Biochemist: The target is a DUF1499 domain-containing protein from Rhodobacterales, with this sequence: MGRFASIFAVVATAGLAWFRLAPTEPAVWHVDPLRAPVPAGSGWLLRSGDGNGDAQRFSQPPGEVLAALDDIALATPRTDRVAGSTGTGRLTYVTRSLVFGFPDYTTVQAAPAEGGTELTVFARQRFGAKDMGVNRKRVEDWMARLRKRLG

The starting design is a 66-residue minibinder: SEEEREKLKAAAKAFLEMMGAGAILSKNYKIYKDENAYYLENEDGNVWQMSAADVKMMEALLEILQ

Predicted complex (target, then binder):
Amino acid sequence: MGRFASIFAVVATAGLAWFRLAPTEPAVWHVDPLRAPVPAGSGWLLRSGDGNGDAQRFSQPPGEVLAALDDIALATPRTDRVAGSTGTGRLTYVTRSLVFGFPDYTTVQAAPAEGGTELTVFARQRFGAKDMGVNRKRVEDWMARLRKRLG
Amino acid sequence: SEEEREKLKAAAKAFLEMMGAGAILSKNYKIYKDENAYYLENEDGNVWQMSAADVKMMEALLEILQ
Repeated sequence: MGRFASIFAVVATAGLAWFRLAPTEPAVWHVDPLRAPVPAGSGWLLRSGDGNGDAQRFSQPPGEVLAALDDIALATPRTDRVAGSTGTGRLTYVTRSLVFGFPDYTTVQAAPAEGGTELTVFARQRFGAKDMGVNRKRVEDWMARLRKRLG
Repeated sequence: SEEEREKLKAAAKAFLEMMGAGAILSKNYKIYKDENAYYLENEDGNVWQMSAADVKMMEALLEILQ
């Protein structure tokens, strides 16, 4: 316990434990992405009208789009489903960083639209003011894979 | 001791910054809530989503900085 258990080290350890272990309460993170605030550096929002990018359109029905997206999300390293289903039209996932396990959340919503489906995507980190583009990259990767899969 | 208090304050400040709550140190911030989540907004319009437990952790860190 010597000098390595100083107050600074104890506080640092407790704080890192919080970032890694803080519980994911589904109701808190499974939000309506149409009502979400637009991130200014801590996330990425694809939404019609005011998002960081536009909502995505697909010719397939919402259930098919979400089923394909769910497969893509769950194939992503350190990613788990938090809430929702293809049947409800909204799903929320958590992705944890490699070393420290810090959580990012991605909420997707597929709604019927003329000619198919409109997909809204809200990705954001839980801790930190800036995500350094990590959520934008994940969302762009998921959309690219989704389009390739759905053809 | 004085040294221990300074280390504690430095660690608390570092964790507020890592939480995204560094805006609180500048006094120009808002905290607001919707049905399920808390949001911290700084004067630049940056918004972070927080749980109630995250808010409690933030409050504990602020008490250390007093």

How does it sit?

Structural biologist: All the structures and binding outcomes here are computed, and none has been measured. The binder's first helix lies along a hydrophobic target helix, from I7 to F19. Its third strand and the following loop meet the target's V28, W29, R124 and R126, while its third helix reaches the target's W18.

Biochemist: Do S51A and D54L together make a better, worse or equivalent binder?

Structural biologist: A far worse one, by prediction. The binder's S51 hydrogen-bonds to target R126, while D54 forms a salt bridge with that arginine and a hydrogen bond with target W18. Neither new side chain can do this, and the mutant has no reliable modelled placement. I can't divide the blame between them.

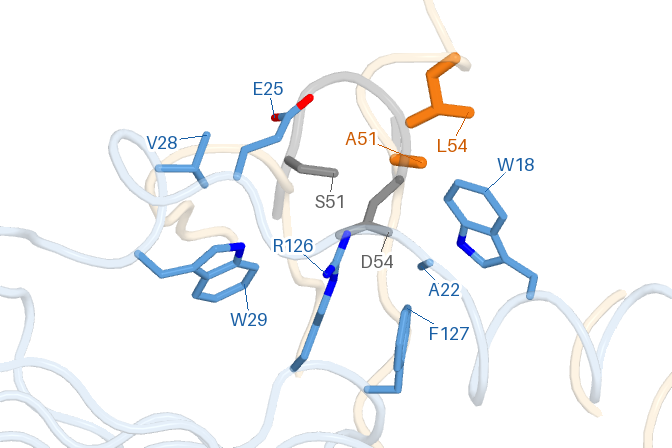
S51A and D54L on the earlier pose near target W18, R126 and F127, with old side chains gray, new ones orange and target residues blue. Dashes in these pictures mark polar contacts in a single prediction; the text follows the consensus of the predictions, so the two can differ.

Biochemist: Would you expect G20A with Q49E to loosen the hold?

Structural biologist: Yes, the predicted hold loosens greatly. The binder's G20 only grazes target G128 and A129, but Q49 rests against target W29 and hydrogen-bonds to R124 and the V28 backbone. Glutamate lacks glutamine's amide donor, which may matter, though the mutant's position is uncertain and G20A could contribute.

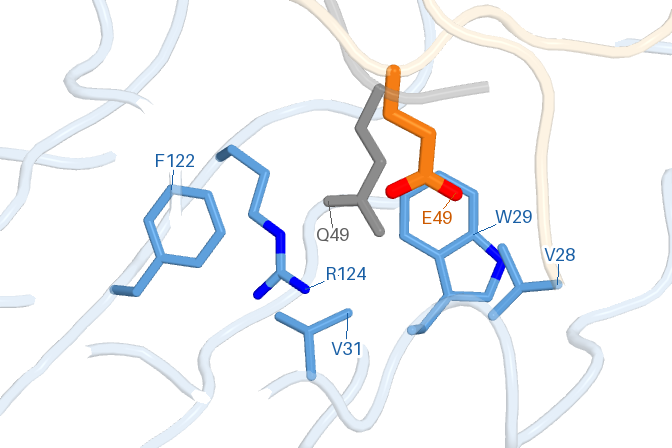
Q49E on the earlier pose, with target V28, W29 and R124.

Biochemist: Would swapping to the mutant with G20A and S51D improve things?

Structural biologist: No, it's a large predicted setback. Aspartate might seem a natural partner for target R126, which the serine hydrogen-bonds to, but no convincing arrangement emerges. The site may suit a small neutral group, although G20A again clouds the comparison.

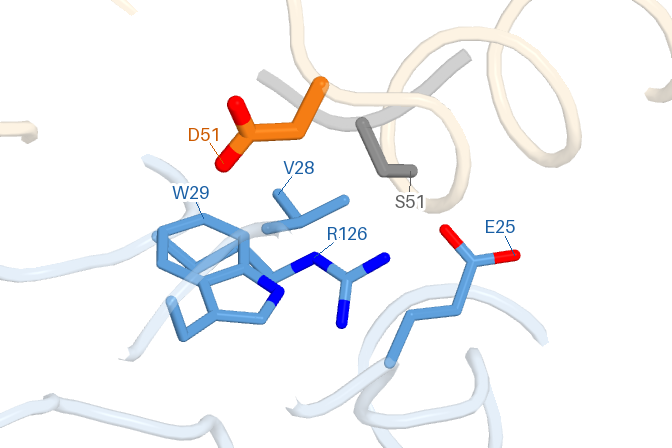
S51D on the earlier pose, with target E25, V28, W29 and R126.

Biochemist: Does N46K with S51M sacrifice binding strength?

Structural biologist: Yes, much of the predicted strength goes. The binder's N46 sits against target A40, and S51 bonds to target R126. Both replacements are longer, and methionine has no hydroxyl. Crowding or a lost bond is plausible, but the new contacts can't be assigned.

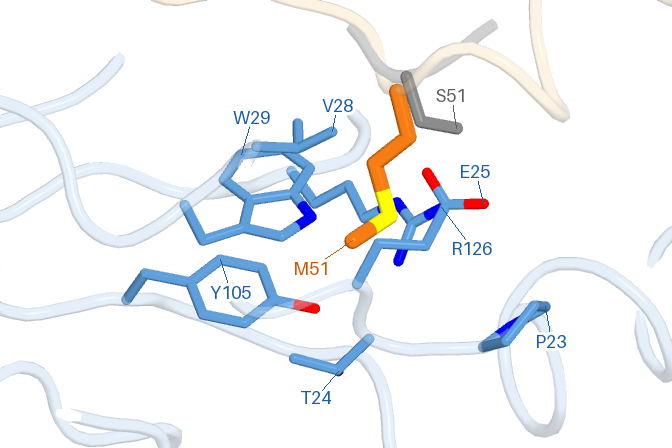
S51M on the earlier pose, with target E25, W29 and R126.

Biochemist: Say we put in M19D. Gain, loss or no real change?

Structural biologist: A large computed loss. The binder's M19 lies against target F19 and shares a backbone hydrogen bond with target G128. The mutant can't be placed confidently, but a short, charged side chain is probably a poor partner for that aromatic surface.

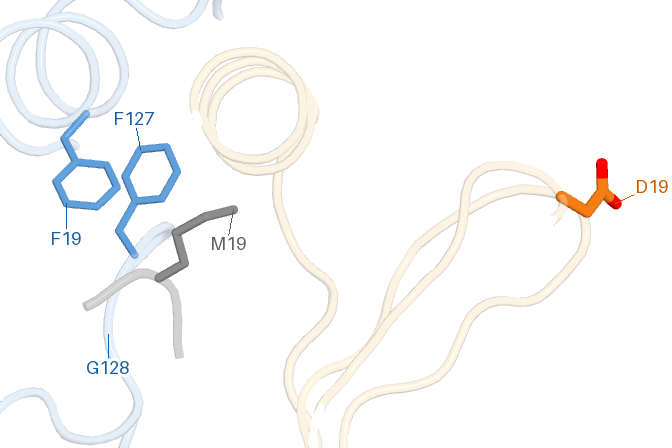
M19D on the earlier pose, with target F19, F127 and G128.

Biochemist: How about A37G with Q49V: better, worse or equivalent?

Structural biologist: Worse, as predicted binding goes. The binder's A37 only brushes target V28, and glycine may make its strand more flexible. Valine can't reproduce Q49's hydrogen bonds to target V28 and R124. Either could matter, and there is no dependable pose to consult.

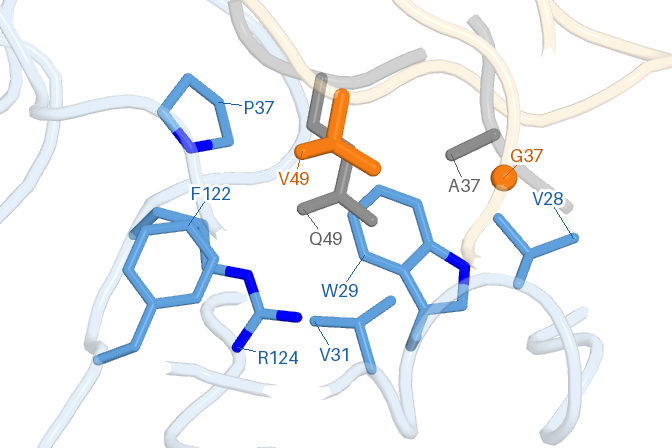
Q49V and A37G, with target V28, W29, V31 and R124.

Biochemist: Would D54G alone loosen the hold?

Structural biologist: Yes, it is predicted to loosen sharply. Glycine removes the side chain that links the target's W18, R126 and F127, and it also tends to destabilize helices. The mutant's placement is unresolved, so both explanations remain open, but D54 matters by itself.

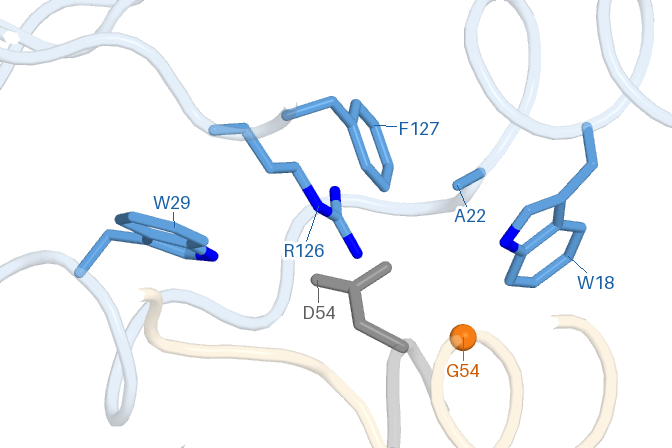
D54G, with target W18, R126 and F127.

Biochemist: Would M19F with N36F improve on the best design so far?

Structural biologist: No, the computed setback is large. The binder's M19 contacts target F19, and its loop residue N36 contacts target A27. Rigid rings may fit poorly at either site, though without a trustworthy pose I can't say which.

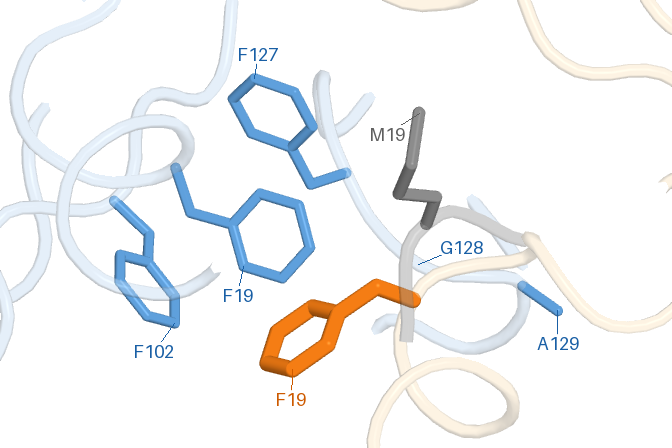
M19F, with target F19, F102, F127 and G128.

Biochemist: Does M18G cost binding strength?

Structural biologist: Yes, predicted strength falls. The binder's M18 leans on target F19, and its backbone bonds to target G128. The new contacts are uncertain, but glycine offers no side chain for packing and may fray the helix that positions that bond.

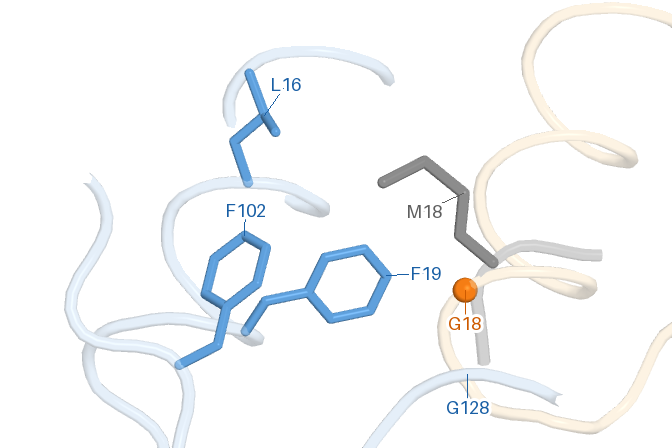
M18G, with target L16, F19 and G128.

Biochemist: Suppose we introduce D34I and A53E. Gain, loss or neither?

Structural biologist: A predicted gain, and both are carried forward. In the binder's first strand, D34 has no stable partner, whereas I34 lies against target R35. The neighboring binder E35 gains a hydrogen bond to the target's D32 backbone. Position 53 touches target W18 before and after. Engaging that target loop may explain the gain, but neither substitution is isolated.

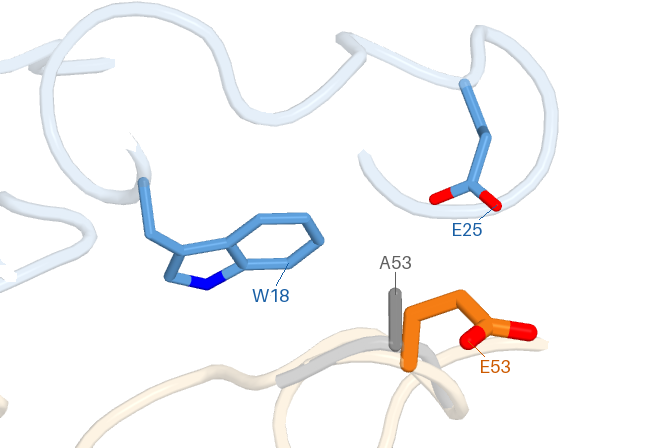
A53E, with target W18 and E25.

Biochemist: Against that design, is E4R with D44S better, worse or equivalent?

Structural biologist: Worse in the prediction. The binder's E4 rests on target I7, while arginine finds no lasting contact, and position 44 has none either way. The binder's M18 also loses target F19 and G128, and N36 loses target V28. The first helix may be seated less well, though D44S could share responsibility.

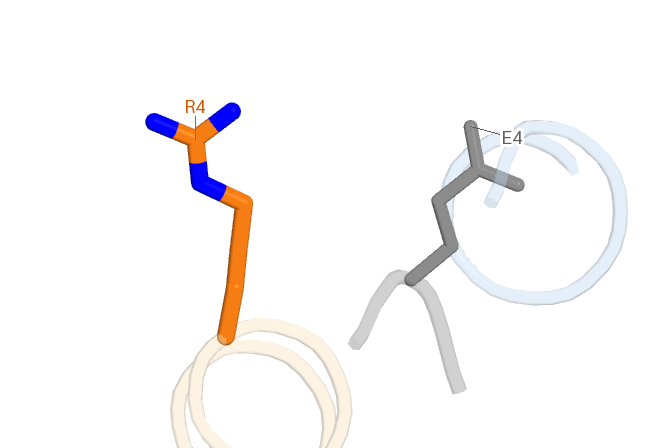
E4R with the old binder laid onto the new pose, and no target residue near enough to draw.

Biochemist: Would you expect A37G with Q49P to loosen the grip?

Structural biologist: Yes, the modelled grip is far looser. Position 37 still skims target V28 and V31. Proline touches target W29 and R124 but loses glutamine's hydrogen bonds, and it may distort the strand. The pose shifts, leaving binder E35 near the like-charged target D32 and breaking binder W48's bond to the target's A129 backbone.

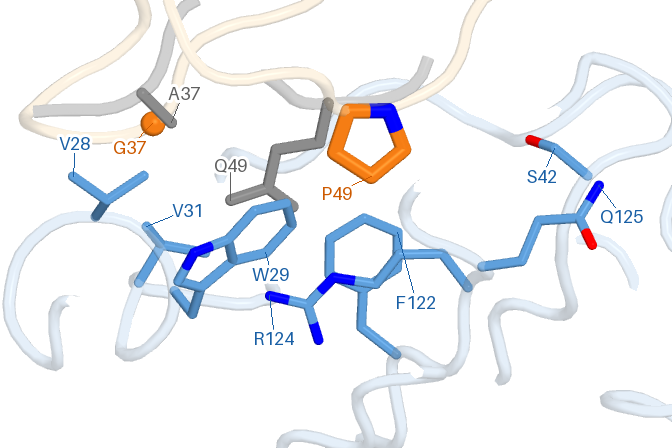
Q49P and A37G, with target V28, W29, V31 and R124.

Biochemist: Would trading the best design so far for the I31L and M50H mutant help?

Structural biologist: Yes, it's a predicted improvement, and both stay. The binder's M50 has only glancing contact with target V28 and W29, whereas H50 settles against target F127. Binder M19 now reaches F127 too, and W48 meets target S42. Position 31 stays out of regular contact. Ring against ring is an appealing explanation, but L31 might help through the binder's own fold.

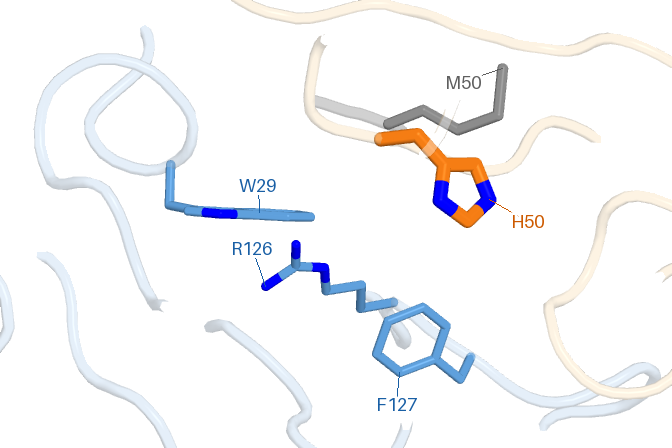
M50H, with target W29, R126 and F127.

Biochemist: Does L61V sacrifice any strength?

Structural biologist: No, predicted strength is about the same. L61, in the binder's third helix, scarcely reaches target V11, and the shorter valine makes no consistent contact. There seems little to lose here, and the best design so far keeps leucine.

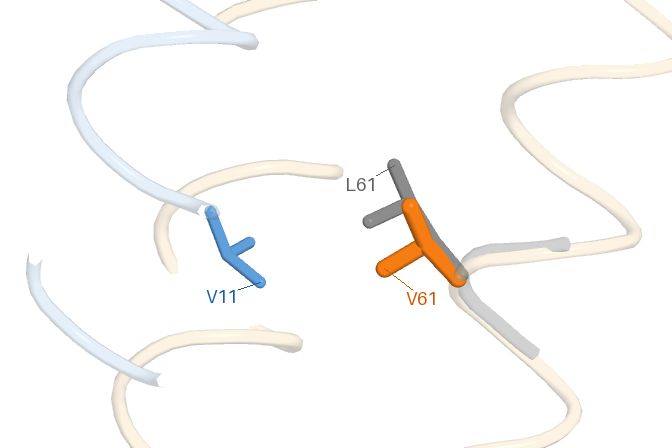
L61V, with target V11.

Biochemist: Say we make K7A. Gain, loss or no real change?

Structural biologist: A computed gain, so it is kept. The binder's K7 lies against target F8, while alanine nestles against F4 and I7. Binder E3 gains packing and a hydrogen bond to the backbone at target F4, and E4 reaches target R3, although E53 loses target W18. A small, helix-friendly side chain probably lets the helices sit closer.

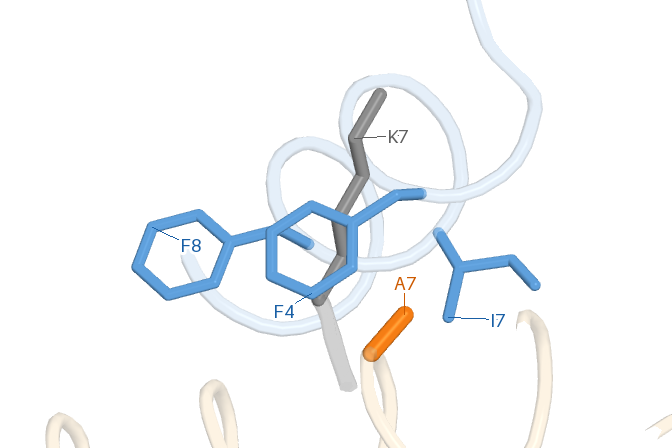
K7A, with target F4, I7 and F8.

Biochemist: Is Q49L better, worse or equivalent?

Structural biologist: Far worse, by prediction. Leucine keeps the contact with target W29 but loses the hydrogen bonds to V28 and R124. Binder I34 leaves target R35, and bonds to the target's D32 and A40 backbones disappear. A new salt bridge from binder E35 to target R35 doesn't compensate. Since leucine is similar in size, the amide seems to be what counts.

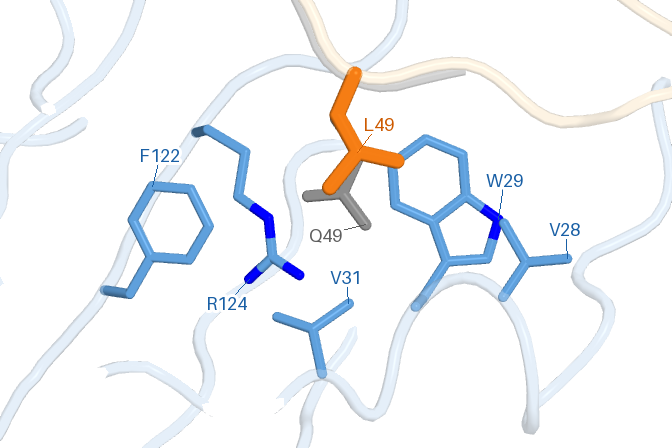
Q49L, with target V28, W29 and R124.

Biochemist: Would S51L loosen the hold?

Structural biologist: Yes, it is expected to loosen. Serine touches target V28 and hydrogen-bonds to R126. Leucine spreads over the target's E25, V28, W29 and R126 but gives up that bond. Elsewhere, binder A21 and Y32 gain contacts, while M19 loses target F127 and E35 loses its bond to target D32. Broader packing apparently can't replace a well-placed hydroxyl.

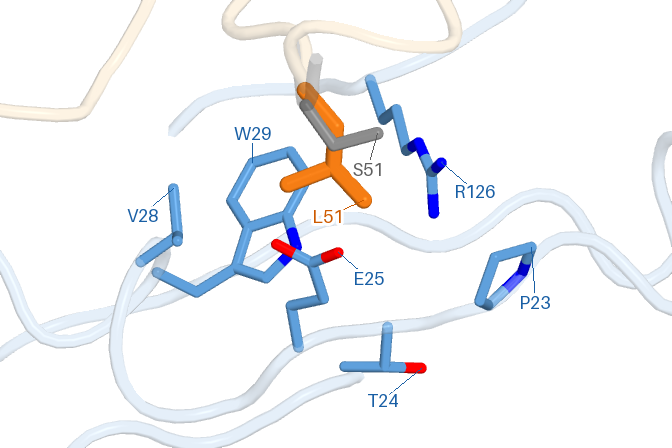
S51L, with target E25, V28, W29 and R126.

Biochemist: Would switching to L8P with D54N be an improvement?

Structural biologist: No, a predicted setback. Proline loses L8's light touch on target I7 and V11, and neutral asparagine loses D54's salt bridge to target R126 and its packing against W18 and F127. Binder E3 and E4 also shed contacts, as might follow from proline bending their helix. Either substitution could be responsible.

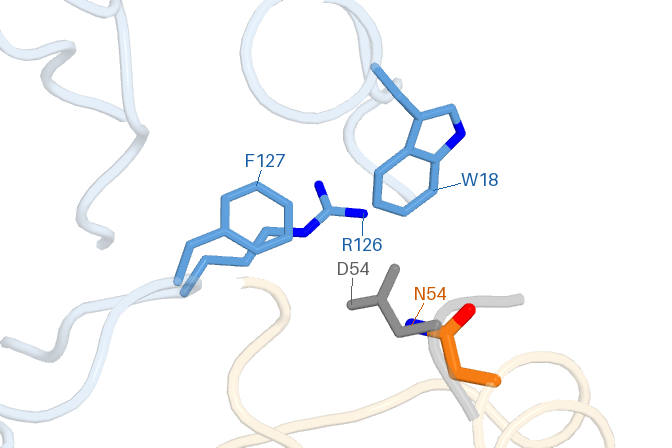
D54N, with target W18, R126 and F127.

Biochemist: Which design ranks highest overall?

Structural biologist: The one carrying K7A, I31L, D34I, M50H and A53E: SEEEREALKAAAKAFLEMMGAGAILSKNYKLYKIENAYYLENEDGNVWQHSAEDVKMMEALLEILQ

It is predicted to bind far better than the start, and its interface is modelled with confidence.

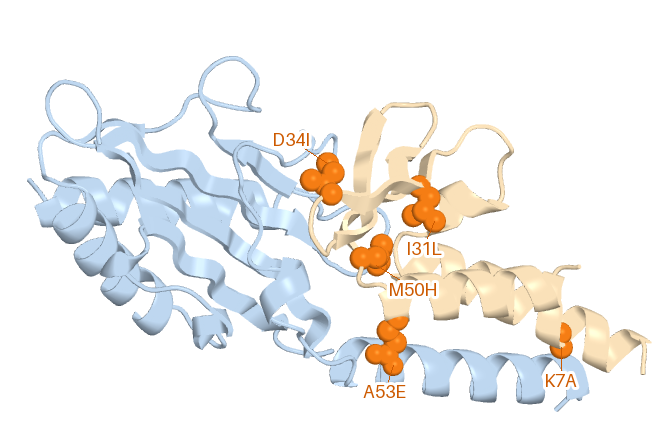
The whole final complex, with the target pale blue, the binder pale orange and side chains that differ from the start as orange spheres.

Biochemist: So what does this target want from a binder?

Structural biologist: The predictions favor a precise polar center. That means an amide at binder position 49 for the target's V28 backbone and R124, a small hydroxyl at 51 for target R126, and a carboxylate at 54 that pairs with R126 beside W18 and F127.

Around it, they favor close hydrophobic packing: alanine at binder position 7 against target F4 and I7, and methionines at 18 and 19 over target F19. Isoleucine at 34 against target R35 and histidine at 50 against target F127 also belong to favored designs, though each arrives with a second substitution.

They disfavor replacing the polar center with hydrophobic side chains, putting aspartate at 19, or cutting 18 or 54 back to glycine. Proline in the contacting helix or strand also looks risky. Extra packing appears useful only when the central hydrogen bonds and salt bridge survive.